# A nanobody against the helical face of HPr

At the end of a helix in the phosphocarrier protein HPr from Microbacteriaceae sits a serine, small and polar, just where the chain turns into a loop. This serine, its neighbors and a second helix alongside formed the site for a series of nanobody designs. All structures and binding effects described here were predicted by computer, and none was measured in a laboratory.

Target sequence: MTRASQTVVVVNPSGLHARPATELSRLAGSLESSVQIAARGRSVNGASVLGVMSLGIGRGDEIEVTCDGPTADIDLDTLITAVESGLGESLS

Starting nanobody: QVQLQESGGGLVQAGGSLRLSCAVSGIIADDYVMYWYRQAPGKQRELVAIIVNENVIAYADSAKGRFTISRDNTKNTVYLQMDNLKPEDTAVYYCNARDIDNNYWGQGTQVTVSS

Co-folded model of the target and the binder:
């Protein structure tokens, strides 16, 4: 079993509000790895939209993404790229 | 019925190129995370590439710089362009579609790279 973890800055103008939180959780639930999202001393299931929203993440906040499973490294890269790309929101 | 049908495999010389196709029916590929896996004889299946959308793509280290995953939504088809092929790329290549509730697999296509 492989575990991989990395921090990433949320770039969304309104943080991880309903739309980007839904996209992040949809992606996390579709990956082979189990995914945890941590911030502010709390950790939640990445596949839970309500869990992710409960973290109260705003623009410029860091989150820690942890993947656990046989494909954790590539799944982590996927999630980090998705967060850096704005989770389906325009960044300009 | 959901079907994932791989094609485009075959025998190729080292240094050559192949393009694999995964024709998807019964679901819309754009609604799923799409994967390519491969399994060589006597080895465990390994993840090669992931496409979520045109901006979110990831590769295993063994594929970076040589393989390109893409999707054509008008044909509901996912591709794997494989360039500069090496004998260690010899494997059965599988297409996989995944969402939170579903995990669909194709039957695989054989790729054989000769030296």
């Amino acid at each position: 079993m492989t575990r991989a973890s990395q921090t990433v800055v949320v770039v969304n103008p309104s943080g991880l509000h309903a739309r980007p939180a839904t996209e992040l959780s949809r992606l996390a639930g579709s990956l082979e790895s189990s995914v945890q999202i941590a911030a502010r001393g709390r950790s939640v299931n990445g596949a839970s939209v309500l869990g992710v929203m409960s973290l109260g993440i705003g623009r410029g906040d860091e989150i820690e993404v942890t993947c656990d499973g046989p494909t954790a490294d590539i799944d982590l890269d996927t999630l980090i790229t998705a967060v850096e790309s704005g989770l389906g929101e325009s960044l300009s | 019925q959901v079907q994932l049908q791989e094609s485009g495999g075959g025998l190729v010389q080292a240094g050559g190129s192949l393009r694999l196709s995964c024709a998807v029916s019964g679901i819309i590929a754009d609604d799923y995370v799409m994967y390519w896996y491969r399994q060589a004889p006597g080895k465990q299946r390994e993840l090669v590439a992931i496409i979520v959308n045109e901006n979110v793509i990831a590769y295993a280290d063994s594929a970076k710089g040589r393989f390109t995953i893409s999707r054509d939504n008008t044909k509901n088809t996912v591709y794997l362009q494989m360039d500069n092929l090496k004998p260690e790329d010899t494997a059965v290549y599988y297409c996989n579609a995944r969402d939170i509730d579903n995990n669909y697999w194709g039957q695989g296509t054989q790729v054989t790279v000769s030296s």

Numbering runs sequentially along each chain and follows no antibody scheme. The serine, target S30, met the nanobody's V33, Y35 and R98, while nanobody Y37 hydrogen-bonded to target E32 in the loop. Nanobody V52 rested on target L27, and L47, I50, V56 and A58 covered the stretch from target T71 to A82.

A script chose the changes, all in the nanobody. Each design was built on and compared with the best so far, called the working design, which was initially the starting sequence.

## CDR3 and the two helices

Design 1 combined R98G and I100F in CDR3. R98 had lain against target S30 and E32, and I100 against target G29. Computed binding went down, and the model could not place the nanobody with confidence. Glycine removed a positive side chain beside an acidic one and phenylalanine added bulk, so either could have been responsible.

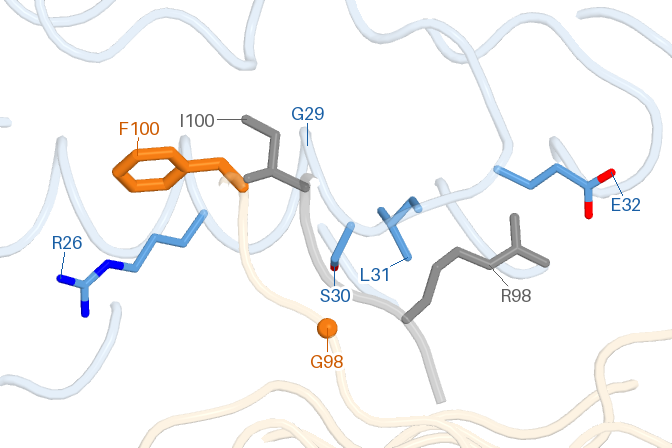
R98G and I100F near target G29, S30 and E32, with old side chains in gray, new ones in orange and target residues in blue. These views use one predicted model apiece and draw its polar contacts as dashes; the text follows the consensus of the predictions, so the two can differ.

Design 2 paired V56P with I100V, changing the CDR2 valine that touched target T78 and A82 and the isoleucine over target G29. It ranked lower, with no reliable binding geometry. Proline may have distorted the CDR2 backbone, or the shorter valine may have reached the target less well.

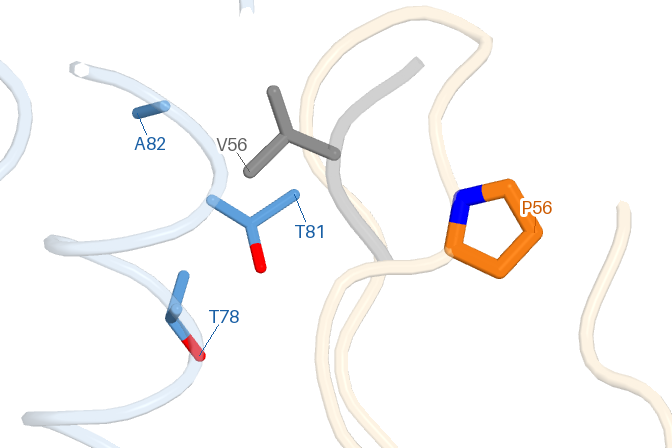
V56P, laid onto the earlier design's pose, beside target T78, T81 and A82.

Design 3 made only A58V, at a CDR2 alanine tucked against target I74 and T78. The result was a predicted loss and an uncertain complex. Valine adds two methyl groups close to the backbone, and this spot apparently had little use for extra hydrocarbon alone.

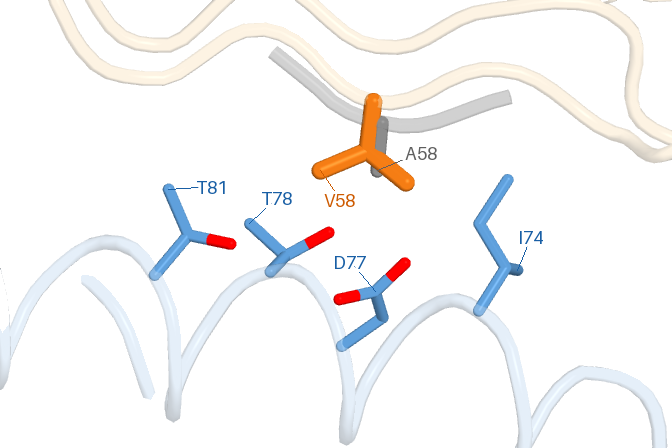
A58V beside target I74, D77, T78 and T81.

## CDR1 and CDR2 across the site

Design 4 brought together Y35R and V56P. Y35, in CDR1, had hydrogen-bonded to the backbone of target S30, and V56 had rested on target T78 and A82. This design ranked lower and had no dependable pose. Arginine can donate hydrogen bonds, but perhaps not from where the rigid tyrosine held its hydroxyl. The proline was an equally plausible cause.

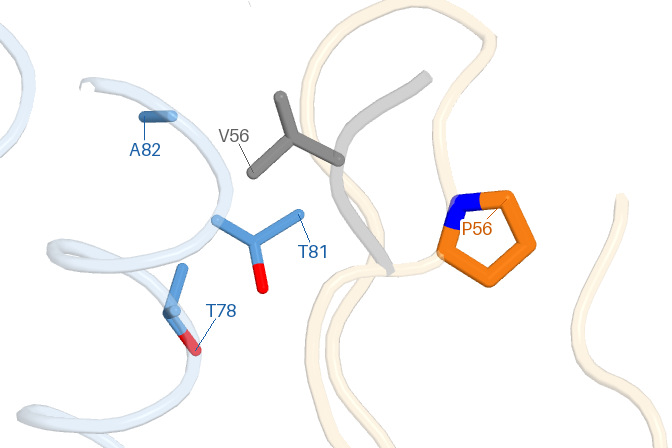
V56P on the earlier design's pose, with target T78, T81 and A82.

Design 5 tried D31S and Y59I at the margins, where D31 had only grazed target R26 and Y59 had brushed target I74. Computed binding fell, and the placement became unclear. Such light contacts explained little, though losing a negative charge near an arginine may have mattered.

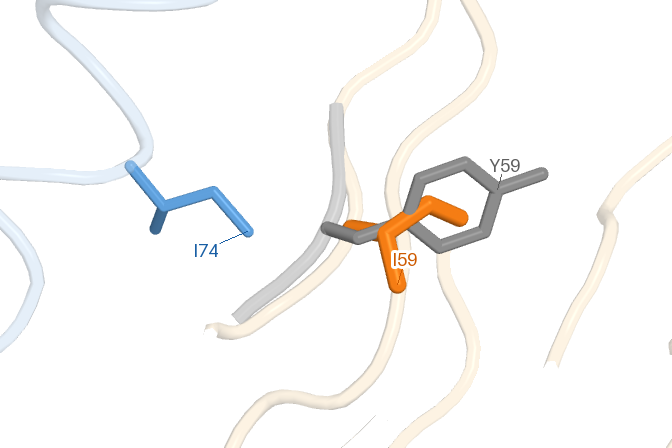
Y59I near target I74.

Design 6 combined A29I and A58T. The nanobody's A29 had no stable contact with HPr, while A58 sat against target I74 and T78. Computed binding went up sharply, and this became the working design. T58 touched target I74 and D77 and hydrogen-bonded to target T78. I29 stayed off the target, but nearby D31 gained a backbone hydrogen bond with target R26.

Threonine is about the size of valine, so the contrast with design 3 suggested that its hydroxyl suited this partly polar patch. A29I might also have helped by reshaping CDR1, and neither change was tested alone.

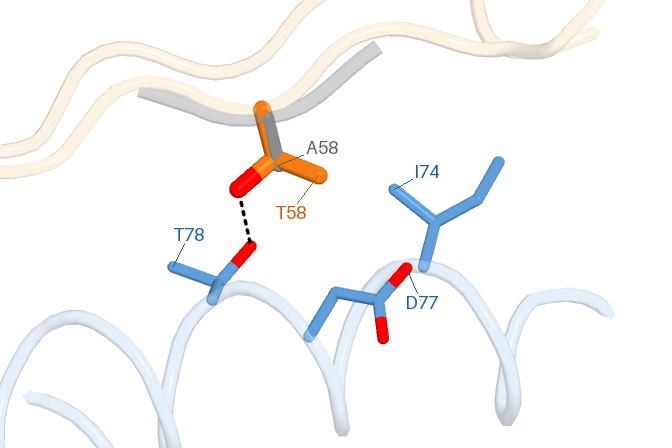
A58T against target I74, D77 and T78.

## The CDR1 loop

Design 7 made D31E and Y35W, at residues that had formed backbone hydrogen bonds with target R26 and S30, respectively. A large predicted loss followed, with no trustworthy pose. Tryptophan is bulkier than tyrosine and lacks its hydroxyl, which could have cost the bond to S30. The longer glutamate might also have disturbed the loop.

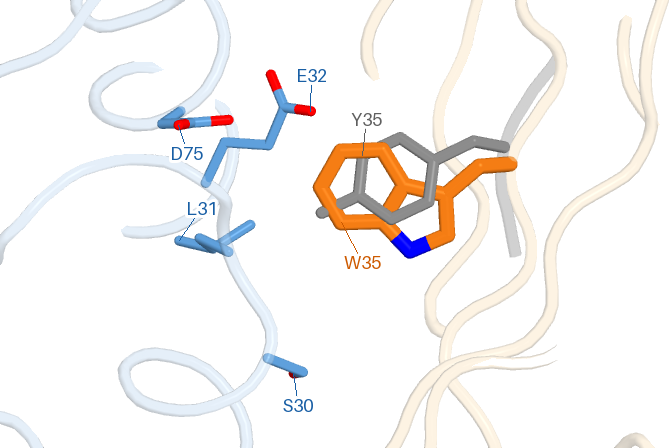
Y35W near target S30, L31, E32 and D75.

Design 8 introduced I28F and D30E at CDR1 positions that made no lasting contact with HPr. It ranked higher and replaced the working design, keeping A29I and A58T. Neither new side chain settled on the target, although R98 gained a hydrogen bond to the backbone of target L31. Any benefit was probably indirect, and the contacts did not show how it arose.

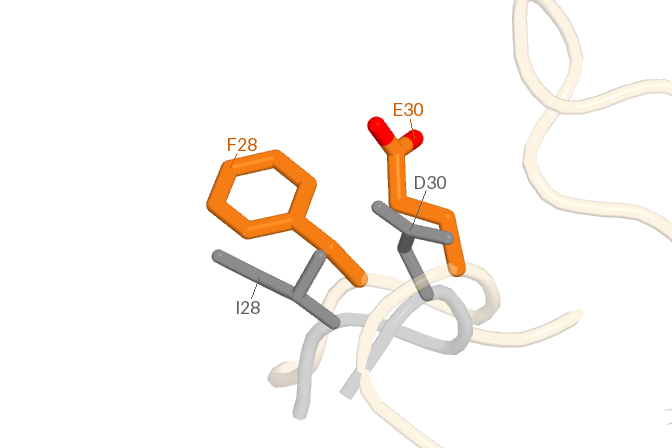
I28F and D30E, with no target residue close enough to be drawn.

## Positions 58 and 59 with CDR3

Design 9 joined Y59Q to R98Y. Y59 had scarcely reached target I74, whereas R98 now hydrogen-bonded to the backbone of target S30 and L31 and lay against target E32. Computed binding dropped steeply, leaving the arrangement unresolved. Tyrosine lacks arginine's charge and flexible reach, a plausible handicap beside E32, though Y59Q could have contributed.

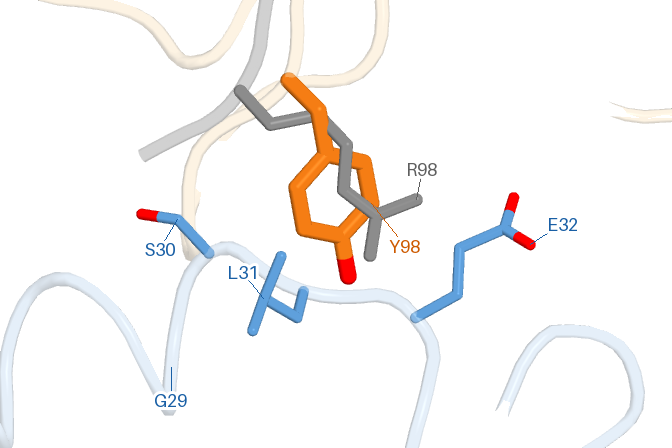
R98Y beside target G29, S30, L31 and E32.

Design 10 carried T58H and I100S. T58 had touched target I74 and hydrogen-bonded to target T78, and I100 had covered target G29. The design ranked far lower.

H58 spread across target I74, D77, T78 and T81, hydrogen-bonding to T81 and the backbone of D77, but the bond to T78 was gone. S100 only skimmed target G29 and S30, and R98 lost its backbone hydrogen bonds. Weaker packing by CDR3 or a poorer fit at 58 may have outweighed the histidine's wider reach.

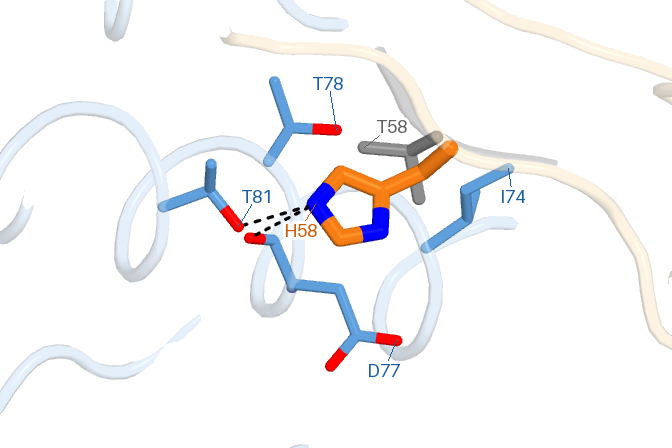
T58H among target I74, D77, T78 and T81.

Design 11 used T58I and R98G, replacing the threonine bonded to target T78 and the arginine bonded to the backbone of target S30 and L31. The predicted loss was large, and no convincing complex emerged. Neither new residue has a side chain that can hydrogen-bond, so polar contacts probably suffered at both ends of the site.

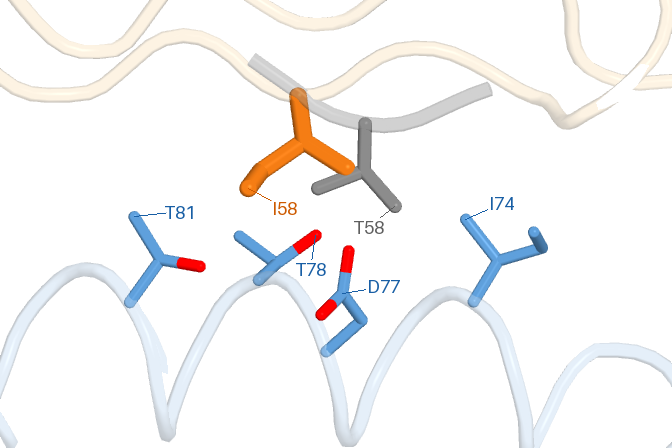
T58I near target I74, D77, T78 and T81.

## Positions 35 and 50 in the middle of the interface

Design 12 coupled Y35W with I50E. Y35 had bonded to the backbone of target S30, and I50, in CDR2, had leaned on target I74. Computed binding went far down, with no credible pose. Besides losing the tyrosine hydroxyl, this design put a charge against a hydrophobic side chain, where shedding water would likely be costly.

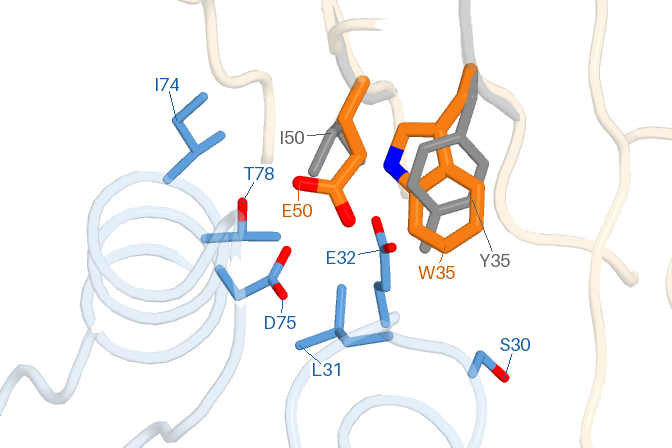
Y35W and I50E, laid onto the earlier design's pose, near target S30, E32, I74 and D75.

Design 13 changed the same pair, the partners of target S30 and I74, through Y35D and I50M. It ranked much lower and could not be positioned reliably. Methionine kept position 50 hydrophobic but altered its shape. Aspartate was probably too short to replace tyrosine, and its carboxylate cannot donate a hydrogen bond to a backbone carbonyl.

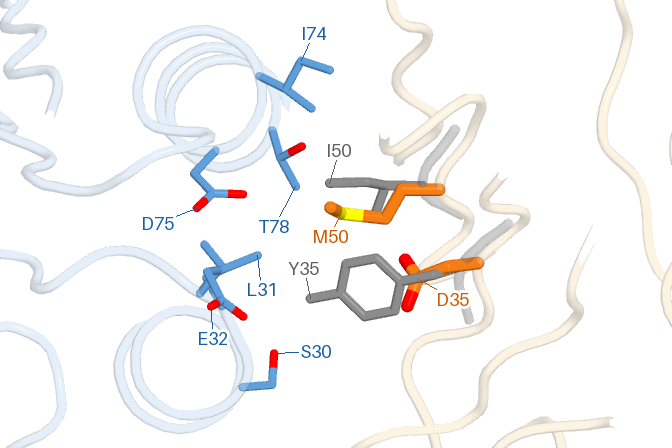
Y35D and I50M near target S30, E32, I74 and D75.

## Position 56 on the second helix

Design 14 combined V56T and Y59W. In the working design, V56 nestled against target T78, T81 and A82, and Y59 lay at the fringe of target I74. There was a large predicted loss, and the pose was uncertain. Threonine kept valine's shape but may have put a hydroxyl where a methyl fitted better. The tryptophan's share could not be separated.

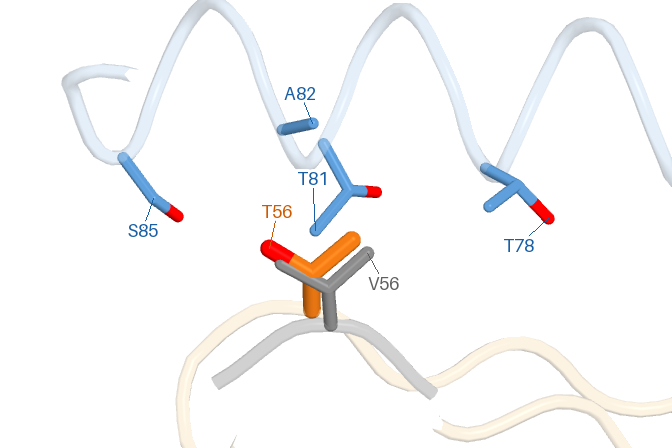
V56T beside target T78, T81, A82 and S85.

Design 15 made V56Y alone, at that same contact with target T78, T81 and A82. Computed binding fell a long way, and the model found no firm placement. With nothing else changed, the likely reading was that a large ring did not fit where valine sat close against the helix.

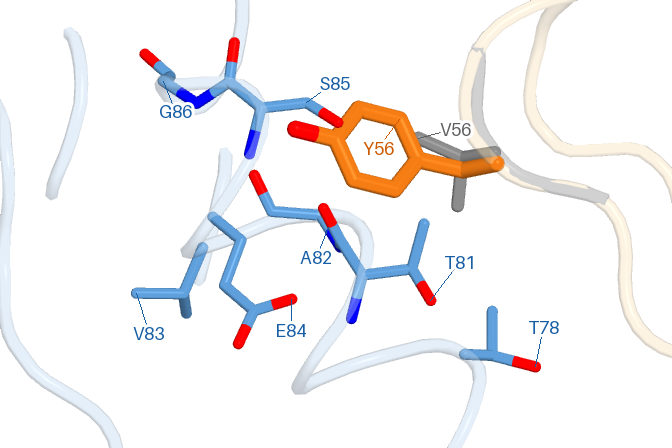
V56Y, laid onto the earlier design's pose, along target T78, T81, A82 and S85.

Design 16 paired Y35E with V56H, altering the hydrogen bond to target S30 and the packing around target A82. It ranked far lower, without a well-defined complex. Glutamate may have been repelled by target E32, while histidine brought a polar ring to valine's place.

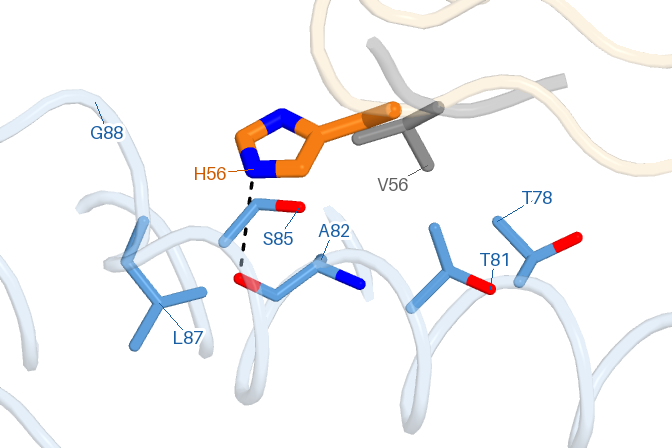
V56H near target T78, T81, A82 and S85.

Design 17 made V56A and R98E. V56 had covered target T78, T81 and A82, and R98 had reached target S30, L31 and E32. The outcome was a heavy predicted loss, with the binding geometry in doubt. Alanine might have left a gap, and the charge reversal would have set an acid beside target E32.

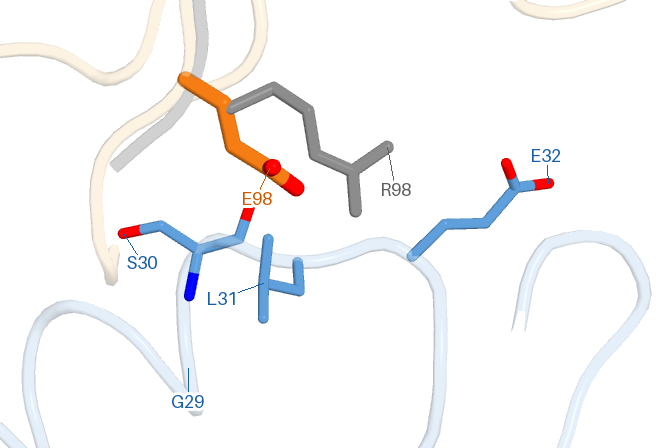
R98E on the earlier design's pose, beside target G29, S30, L31 and E32.

## CDR3 over target G29

Design 18 made the single change I100P, where isoleucine had rested on target G29. Computed binding rose strongly, and this became the working design. P100 touched both R26 and G29 of the target. R98 gave up its backbone hydrogen bonds and instead lay against target S30, so those bonds were evidently dispensable here. Glycine leaves a shallow patch on a helix, and proline's compact ring may have suited it while also stiffening CDR3.

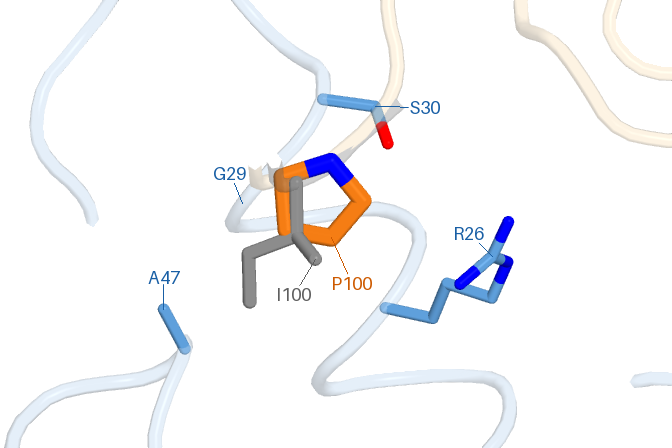
I100P beside target R26, G29 and S30.

Design 19 combined P100Y and N102D. P100 had sat on target R26 and G29, and N102 had no persistent contact with HPr. It ranked much lower. Y100 kept target G29 and reached target A47 but no longer touched R26, while D102 stayed clear of the target. Losing proline's fit or rigidity seemed the likelier cause, though the added charge could not be excluded.

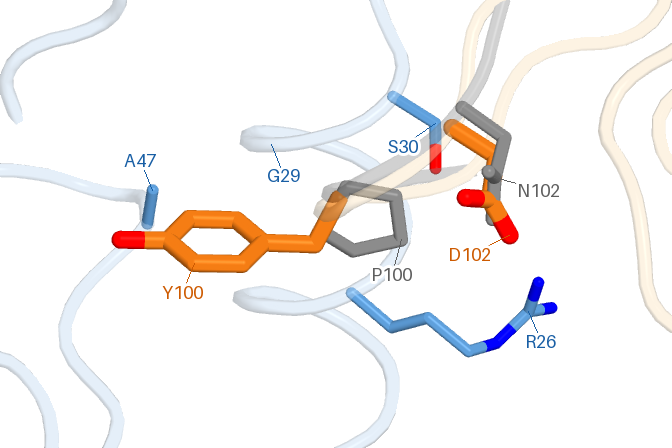
P100Y and N102D, with target R26, G29, S30 and A47.

## What this surface of HPr asks of a binder

The best design overall was design 18, carrying I28F, A29I, D30E, A58T and I100P. It ranked far higher than the start, and its interface was predicted with confidence.

Final nanobody: QVQLQESGGGLVQAGGSLRLSCAVSGIFIEDYVMYWYRQAPGKQRELVAIIVNENVITYADSAKGRFTISRDNTKNTVYLQMDNLKPEDTAVYYCNARDPDNNYWGQGTQVTVSS

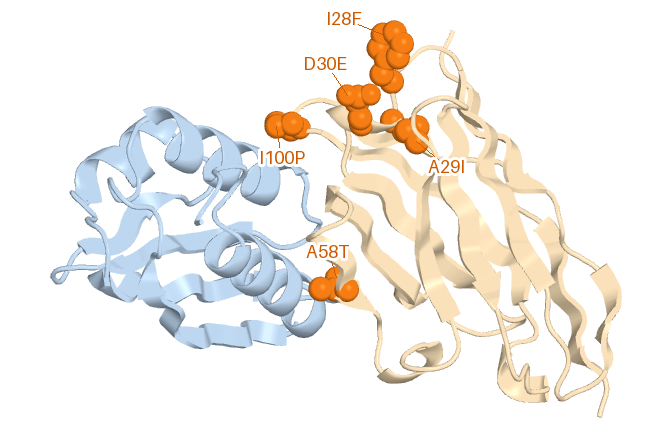
The final complex, with the target in pale blue, the nanobody in pale orange and the side chains that differ from the start as orange spheres.

Around the first helix, the predictions favored a compact, rigid proline at nanobody position 100, over target R26 and G29. In the final model, target R26 also formed a salt bridge with D99 and a backbone hydrogen bond with D31. Y35 bonded to the backbone of target S30, and R98 lay beside target E32. Every design replacing Y35 or R98 ranked lower, though each carried a second change. Nanobody V33, Y37, L47 and V52 also carried the interface but were never varied.

Along the second helix, the predictions favored modest side chains: hydrophobic I50 on target I74, V56 on target T81 and A82, and a threonine at 58 offering a hydroxyl to target T78. The changes at nanobody positions 28 to 30 accompanied predicted gains without steady contacts of their own.

The clearest things to avoid, each a predicted loss on its own, were a bulky tyrosine at 56 and a purely hydrophobic valine at 58. Paired changes also argued, less firmly, against acids at 35, 50 or 98 and large aromatic rings at 100.